# Side-chain substitutions in a minibinder against UPF0235 protein LBMAG48_24980

The target is the UPF0235 protein LBMAG48_24980 from Planctomycetota, or possibly one domain of it.

Target sequence: MAHKKSPPQTEPQRKSEKPSAFAWLAAQTPTQIDIRLKVVPGSRKTEIAGTYGDRLKIKVSAPPEDGKANAAVCDLLARTLGVSPRDVAIVAGATSPEKIVRIVGNCDLGKLA

Starting 63-residue minibinder: NEEEEEGLSPEERRERLRRFIREERELHGKYFREARRKGDKEQERILRRFFIKVLRILIKRNQ

Predicted complex (target, then binder):
């Protein structure tokens, strides 16, 4: 599962079929998608702020303590993707600005672009 | 490859399911060991709950 993630280079040798369309996609299995995030808590408003390197930058107004920023991130992603908040969870980096979020099920990742 | 998945025999479907479960268990273990190392009981509980949910979906979709 070590994802060979390096962004850019010239024409990477794609895994045969299709290139990953999103720099922030960390892993994908038949039942779930993992996304690399950069989370900025304590912001003026909650929003998806675009691609930041190999991470999706997300600003949340919630403070960082007591899991409040994590909950706000998951709620924002669920609303944006049209999935239940129960199907979104932080799976790595719970106390770090650099996190991995997991989304169960299929969804249109283009809504995060 | 899309067409290939639809033509699987029952035994091939079971082997695919075993492979998917193995992959999910490995990924879960990676995250779970990190939470356990940090003593983050809340994160352990979240990860366990989510892993069970994923397994149920995998089994239902691949039976």
């Amino acid at each position: 599962m070590a994802h060979k993630k390096s962004p850019p280079q010239t024409e990477p040798q794609r895994k045969s079929e299709k290139p990953s369309a999103f720099a922030w996609l960390a892993a994908q299995t038949p039942t779930q998608i993992d996304i690399r995030l950069k989370v900025v808590p304590g912001s003026r408003k909650t929003e998806i702020a675009g691609t930041y390197g190999d991470r999706l930058k997300i600003k949340v107004s919630a403070p960082p303590e007591d899991g409040k920023a994590n909950a706000a991130v998951c709620d924002l992603l669920a609303r944006t993707l049209g999935v239940s908040p129960r199907d979104v969870a932080i799976v790595a980096g719970a106390t770090s600005p650099e996190k991995i979020v997991r989304i169960v099920g299929n969804c249109d990742l283009g809504k995060l672009a | 490859n899309e067409e290939e998945e639809e033509g699987l025999s029952p035994e091939e479907r079971r082997e695919r399911l075993r492979r998917f479960i193995r992959e999910e268990r490995e990924l879960h273990g990676k995250y779970f060991r990190e939470a356990r190392r940090k003593g983050d009981k809340e994160q352990e509980r979240i990860l366990r709950r989510f892993f069970i949910k994923v397994l149920r979906i995998l089994i239902k979709r691949n039976q």

The target site combines strand residues, including Gln32, Val91, Ala92, Arg102 and Val104, with loop residues, including Thr29, Pro30, Thr31, Arg86 and Asp87. Two binder helices face it. All structures and outcomes are computed, and none is measured experimentally. Each round is compared with the working design, the best so far.

## 1. F50L

Predicted affinity for the F50L variant rises sharply. In helix 2, binder Phe50 packs against target Asp87, Val88, Ala89, Arg102 and Val104, whereas leucine keeps only Asp87, Arg102 and Val104. Binder Tyr31 and Lys53 also lose hydrogen bonds, though Lys53 gains packing against target Asp87. The contacts do not readily explain the gain; leucine may simply fit better than a rigid ring. F50L enters the working design.

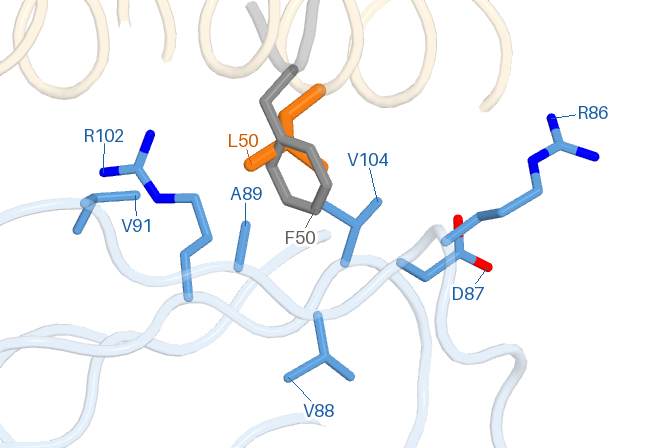
F50L near target Asp87, Arg102 and Val104, with the old side chain gray, the new one orange and target residues blue. In every panel, a dashed line is a polar contact in that particular model; some don't hold up in repeat predictions, and the text doesn't count them.

## 2. E24D+L58Y

The E24D+L58Y change is predicted to hurt binding. Binder Glu24, in helix 1, hydrogen-bonds to target Thr29, Thr31 and Gln32, but aspartate retains only the Gln32 bond. Tyr58 packs against target Thr31 as leucine does. The shorter acid's limited reach is a plausible cause, although neither substitution is isolated. Both are discarded.

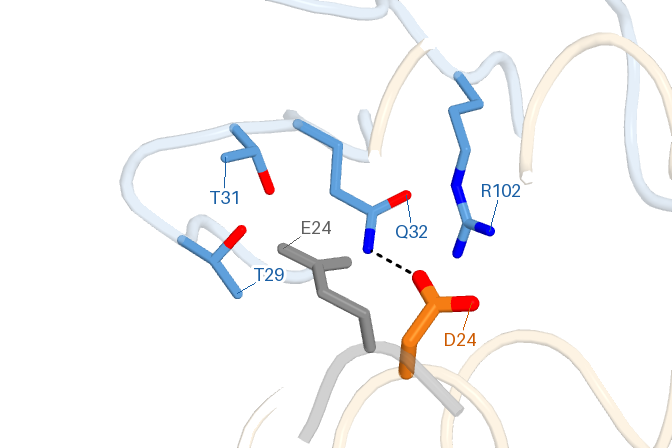
E24D with target Thr29, Thr31, Gln32 and Arg102.

## 3. E24L+L47F

Adding E24L+L47F should make binding much weaker. The variant has no reliably modelled complex, so its contacts are unknown. Leucine cannot supply the side-chain hydrogen bonds of binder Glu24, and phenylalanine may crowd target Val91, where binder Leu47 rests. The working design stands.

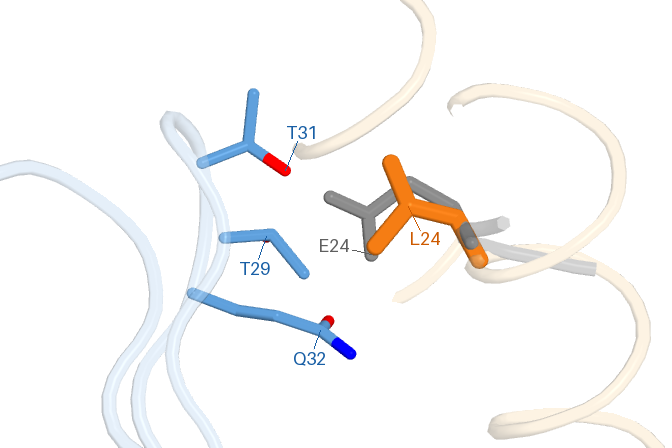
E24L with target Thr29, Thr31 and Gln32.

## 4. F20L+Y31F

When F20L+Y31F is introduced, the modelled complex is tighter. In helix 1, binder position 20 gives up its packing against target Pro30. Phe31 keeps the tyrosine's contacts with target Val91, Ala92 and Arg102 and adds Ile100. The hydroxyl, which has lacked its bond to target Asp34 since round 1, may be dispensable on this largely nonpolar patch. The substitutions share the credit, and both are retained.

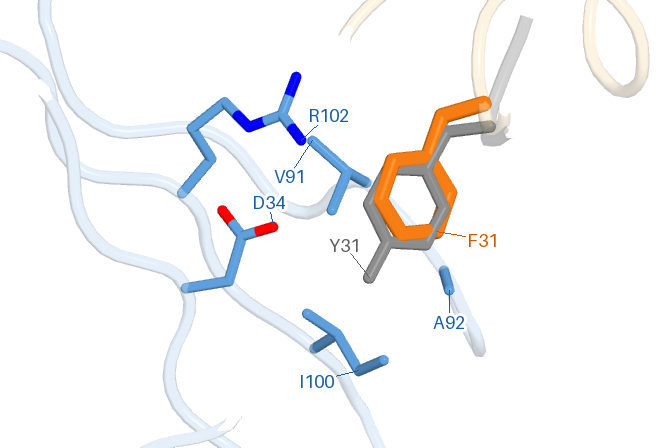
Y31F with target Asp34, Val91, Ala92, Ile100 and Arg102.

## 5. F31L

After F31L, the expected affinity is much lower. Binder Leu31 still touches target Val91 but loses Ala92, Ile100 and Arg102, and binder Arg49 loses its hydrogen bond to the target Arg86 backbone. This single substitution suggests that hydrophobicity alone is insufficient and that the patch needs a ring's breadth. Phe31 stays.

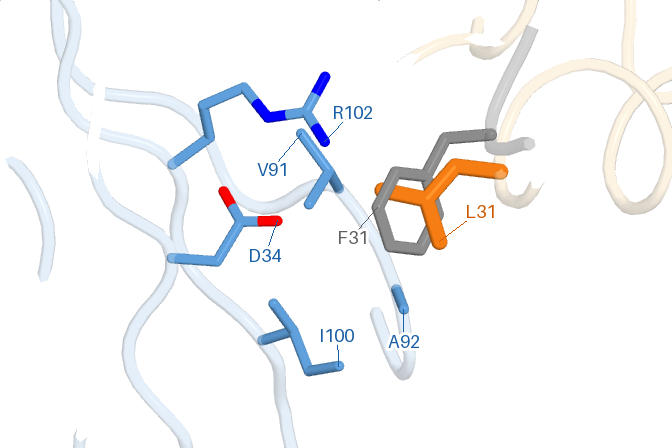
F31L with target Val91, Ala92, Ile100 and Arg102.

## 6. H28D+L58S

Predicted affinity for the H28D+L58S variant falls. In helix 1, binder His28 only grazes target Arg102, whereas aspartate forms a salt bridge with it. Meanwhile, serine at binder position 58 gives up most of leucine's packing against target Thr31. That loss may outweigh an exposed charge pair, but the effects cannot be separated. Neither is kept.

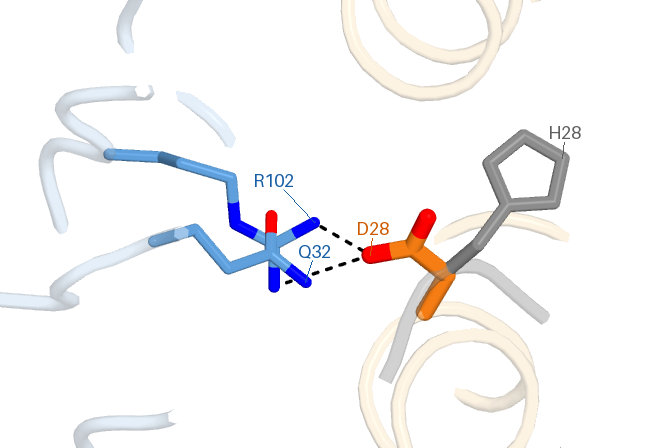
H28D with target Gln32 and Arg102.

## 7. L50I+K53E

The L50I+K53E change is predicted to hurt binding severely, and no trustworthy binding geometry emerges. Binder Lys53 normally forms a salt bridge with target Asp87, which glutamate would be expected to repel. Isoleucine, branched close to the backbone, may also fit poorly in place of binder Leu50. The pair is rejected.

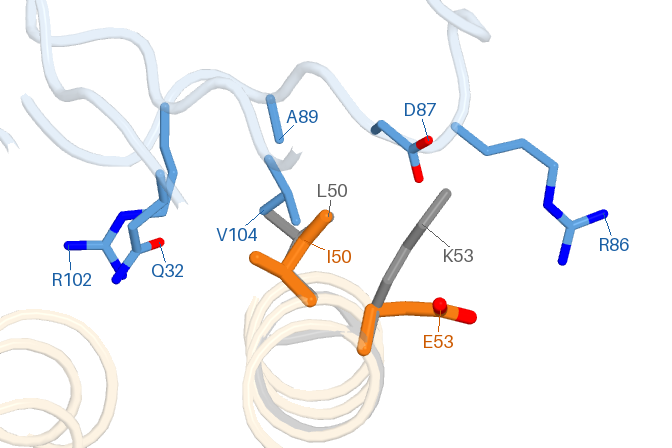
L50I+K53E overlaid on the earlier design's pose, near target Asp87, Arg102 and Val104.

## 8. L27T+F31M

Adding L27T+F31M should weaken binding greatly. Binder Leu27 packs against target Arg102, while the smaller threonine makes no stable contact. Met31 holds target Val91 and Arg102 but loses Ala92 and Ile100. Both substitutions thin the packing of helix 1, which probably accounts for the decline, and neither is carried forward.

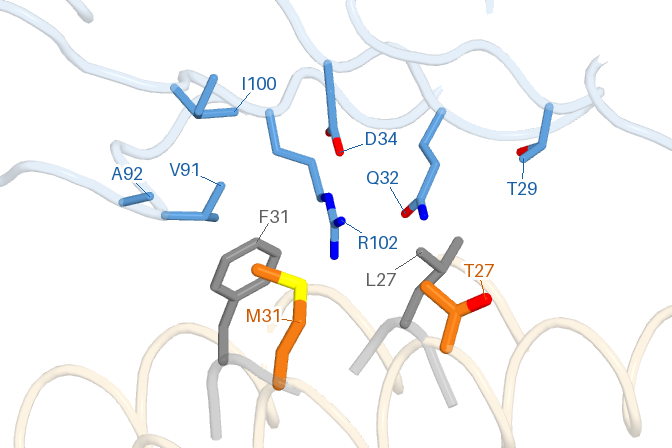
L27T+F31M with target Val91, Ala92, Ile100 and Arg102.

## 9. H28R+L58P

When H28R+L58P is introduced, the predicted complex is far weaker, and the binder cannot be placed reliably. Arginine at binder position 28 would bring positive charge close to target Arg102. Proline could distort helix 2 where binder Leu58 meets target Thr31. Either might be responsible, and the working design is unchanged.

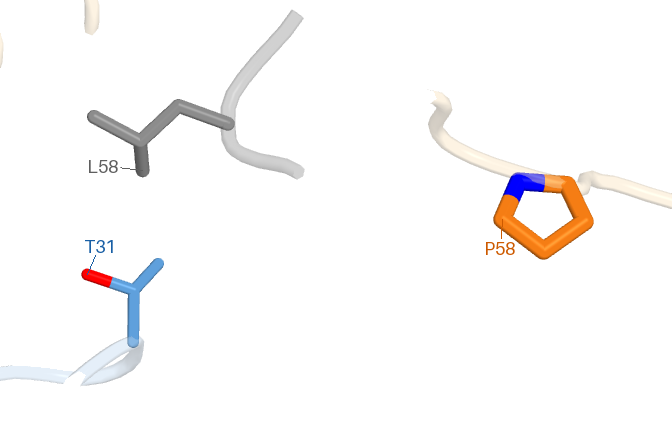
L58P overlaid on the earlier design's pose, beside target Thr31.

## 10. E6G+V54S

After E6G+V54S, the computed affinity is higher. Binder position 6 lies in a loop and has no steady target contact in either form. Ser54 retains valine's packing against target Gln32 but loses Val104, and binder Phe31 loses target Arg102. Binder Glu24, however, gains packing against target Thr31, a hydrogen bond to that residue's backbone, and another from its own backbone to target Gln32. The smaller serine may let the binder settle closer, though a contribution from glycine cannot be excluded. Both join the working design.

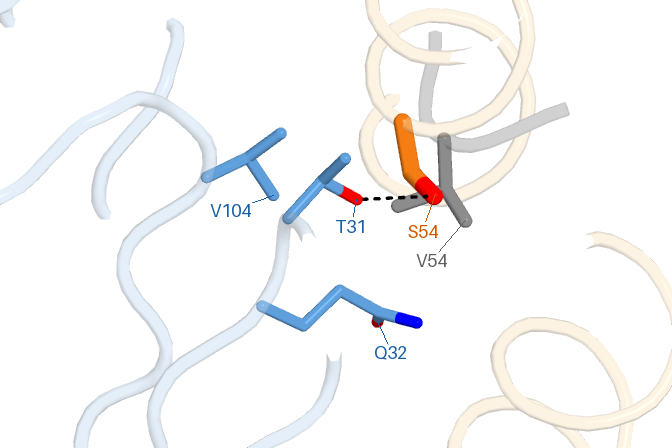
V54S with target Thr31, Gln32 and Val104.

## 11. L50I+L58Y

Predicted affinity for the L50I+L58Y variant drops steeply. Binder Ile50 keeps leucine's partners and adds target Ala89. Tyr58 trades packing against target Pro30 for hydrogen bonds to Thr29 and Thr31. Binder Glu24 loses the contacts gained in round 10, suggesting that the new interactions come at the cost of a better seating. Neither substitution is adopted.

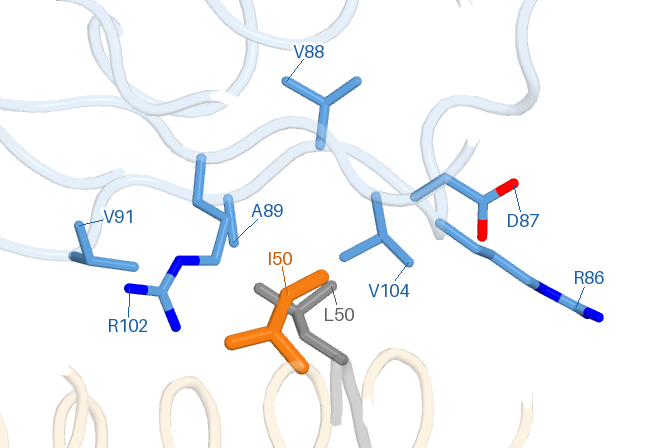
L50I with target Asp87, Ala89, Arg102 and Val104.

## 12. L50P+S54K

The L50P+S54K change is expected to hurt binding badly, and the complex is too uncertain for contacts to be assigned. Proline probably disrupts helix 2 while removing binder Leu50's packing against target Asp87, Arg102 and Val104. Lysine may be too long for the space beside target Gln32. Both are dropped.

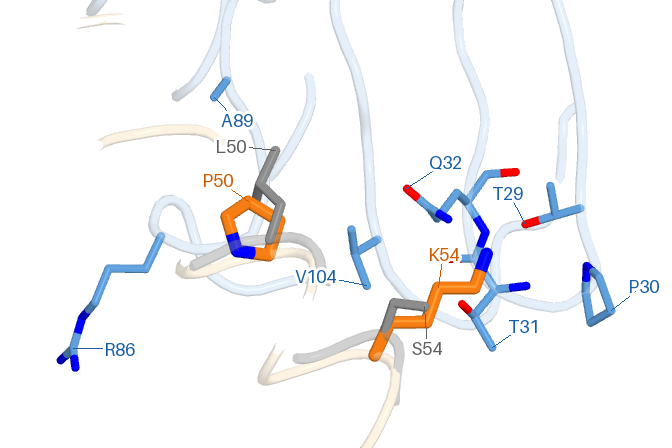
L50P+S54K overlaid on the earlier design's pose, near target Gln32, Ala89 and Val104.

## 13. L20S+R61V

Adding L20S+R61V should make binding far weaker. Binder Ser20 packs against target Pro30, which leucine only brushes. In helix 2, binder Arg61 hydrogen-bonds to the Pro30 backbone, whereas Val61 has no stable contact. Binder Glu24 again loses its round 10 gains, so the cost may come from a shift around this target loop. The pair is not retained.

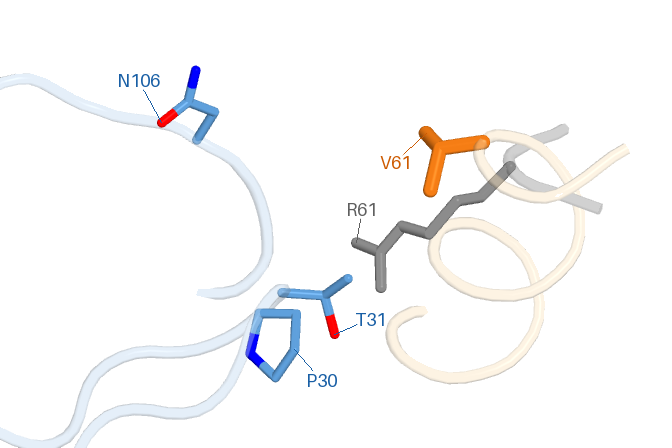
R61V with target Pro30, Thr31 and Asn106.

## 14. E23I+L50M

When E23I+L50M is introduced, the modelled complex is about as tight as before. Binder Ile23 packs against target Thr29, which glutamate scarcely reaches. Met50 keeps leucine's contacts and adds target Val88 and Ala89. Flexible methionine appears to be tolerated in this pairing, but the extra packing brings no net benefit. The working design stays as it is.

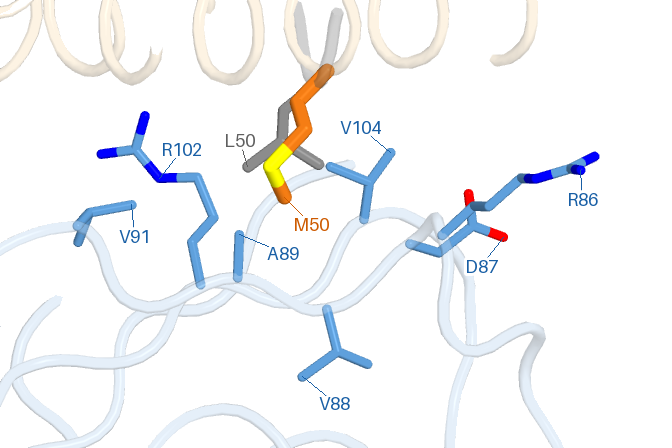
L50M with target Asp87, Val88, Ala89, Arg102 and Val104.

## 15. E24Y+F31E

After E24Y+F31E, the predicted affinity is far lower. Binder Tyr24 keeps hydrogen bonds to target Thr29 and Thr31 but loses those to Gln32. Glu31 puts a charge against target Val91 and no longer reaches Ala92. Binder Leu27 also loses target Thr29, Gln32 and Arg102. Removing the ring at position 31 probably contributes, as in round 5. Both substitutions are rejected.

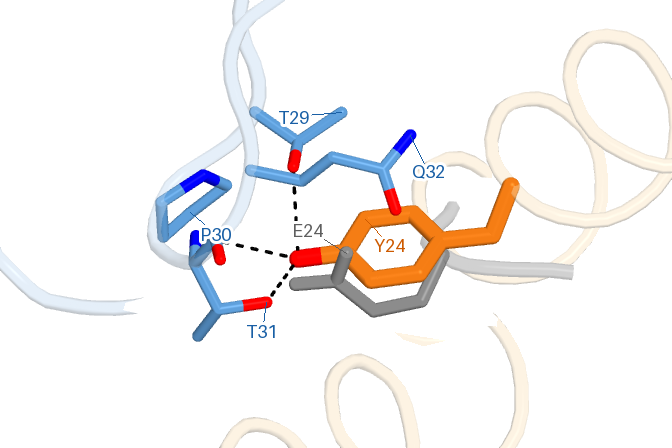
E24Y with target Thr29, Pro30, Thr31 and Gln32.

## 16. L20A+R61F

Predicted affinity for the L20A+R61F variant stays about the same. Binder Ala20, like leucine, only grazes target Pro30, and Phe61 forfeits arginine's hydrogen bond to the Pro30 backbone. That bond therefore seems dispensable, and its loss alone is unlikely to explain round 13. The working design is kept.

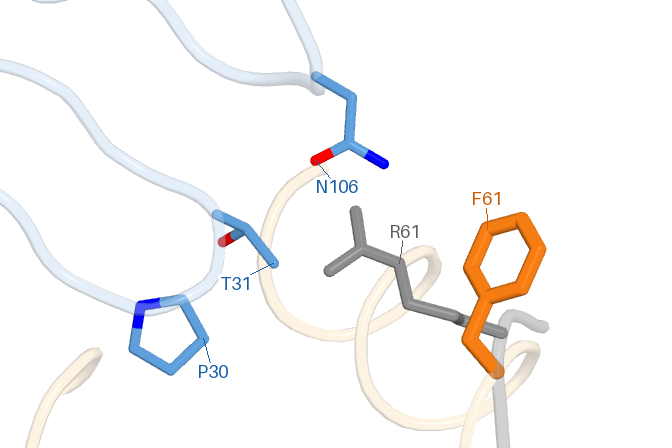
R61F with target Pro30, Thr31 and Asn106.

## What the target favors

The best design, from round 10, carries E6G+F20L+Y31F+L50L's neighbors unchanged apart from F50L+V54S, making its full set of substitutions E6G+F20L+Y31F+F50L+V54S. It has a confidently modelled interface and is predicted to bind far better than the starting design.

Final sequence: NEEEEGGLSPEERRERLRRLIREERELHGKFFREARRKGDKEQERILRRLFIKSLRILIKRNQ

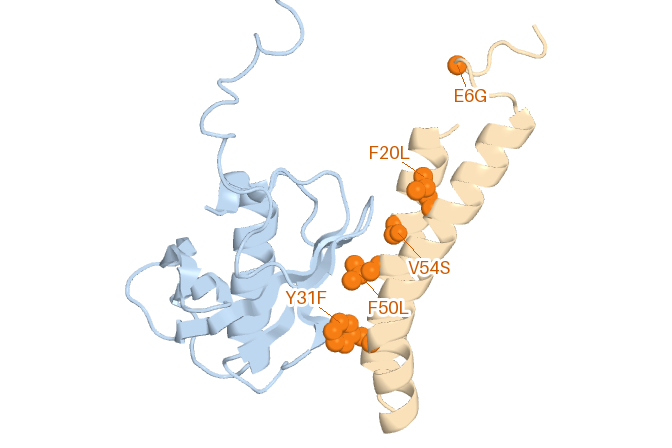
The final complex, with the target pale blue, the binder pale orange and side chains that differ from the start as orange spheres.

On binder helix 1, the predictions favor glutamate at position 24 to hydrogen-bond with target Thr29, Thr31 and Gln32, leucine at 27 against target Arg102, and phenylalanine at 31 over target Val91 and Ala92. On helix 2, they favor leucine or perhaps methionine at 50 against target Asp87, Arg102 and Val104, lysine at 53 opposite Asp87, a small residue at 54 beside Gln32, and leucine at 58 against Pro30 and Thr31. Binder Gln43 and Arg49 bond to the target backbone and Ile57 packs against target Thr31, but these positions are untested.

Only the preferences for leucine over phenylalanine at 50 and the reverse at 31 rest on single substitutions. The paired results argue more tentatively against replacing binder Glu24, isoleucine at 50, proline in helix 2, and like charges facing target Asp87 or Arg102. Additional contacts alone do not reliably raise predicted affinity.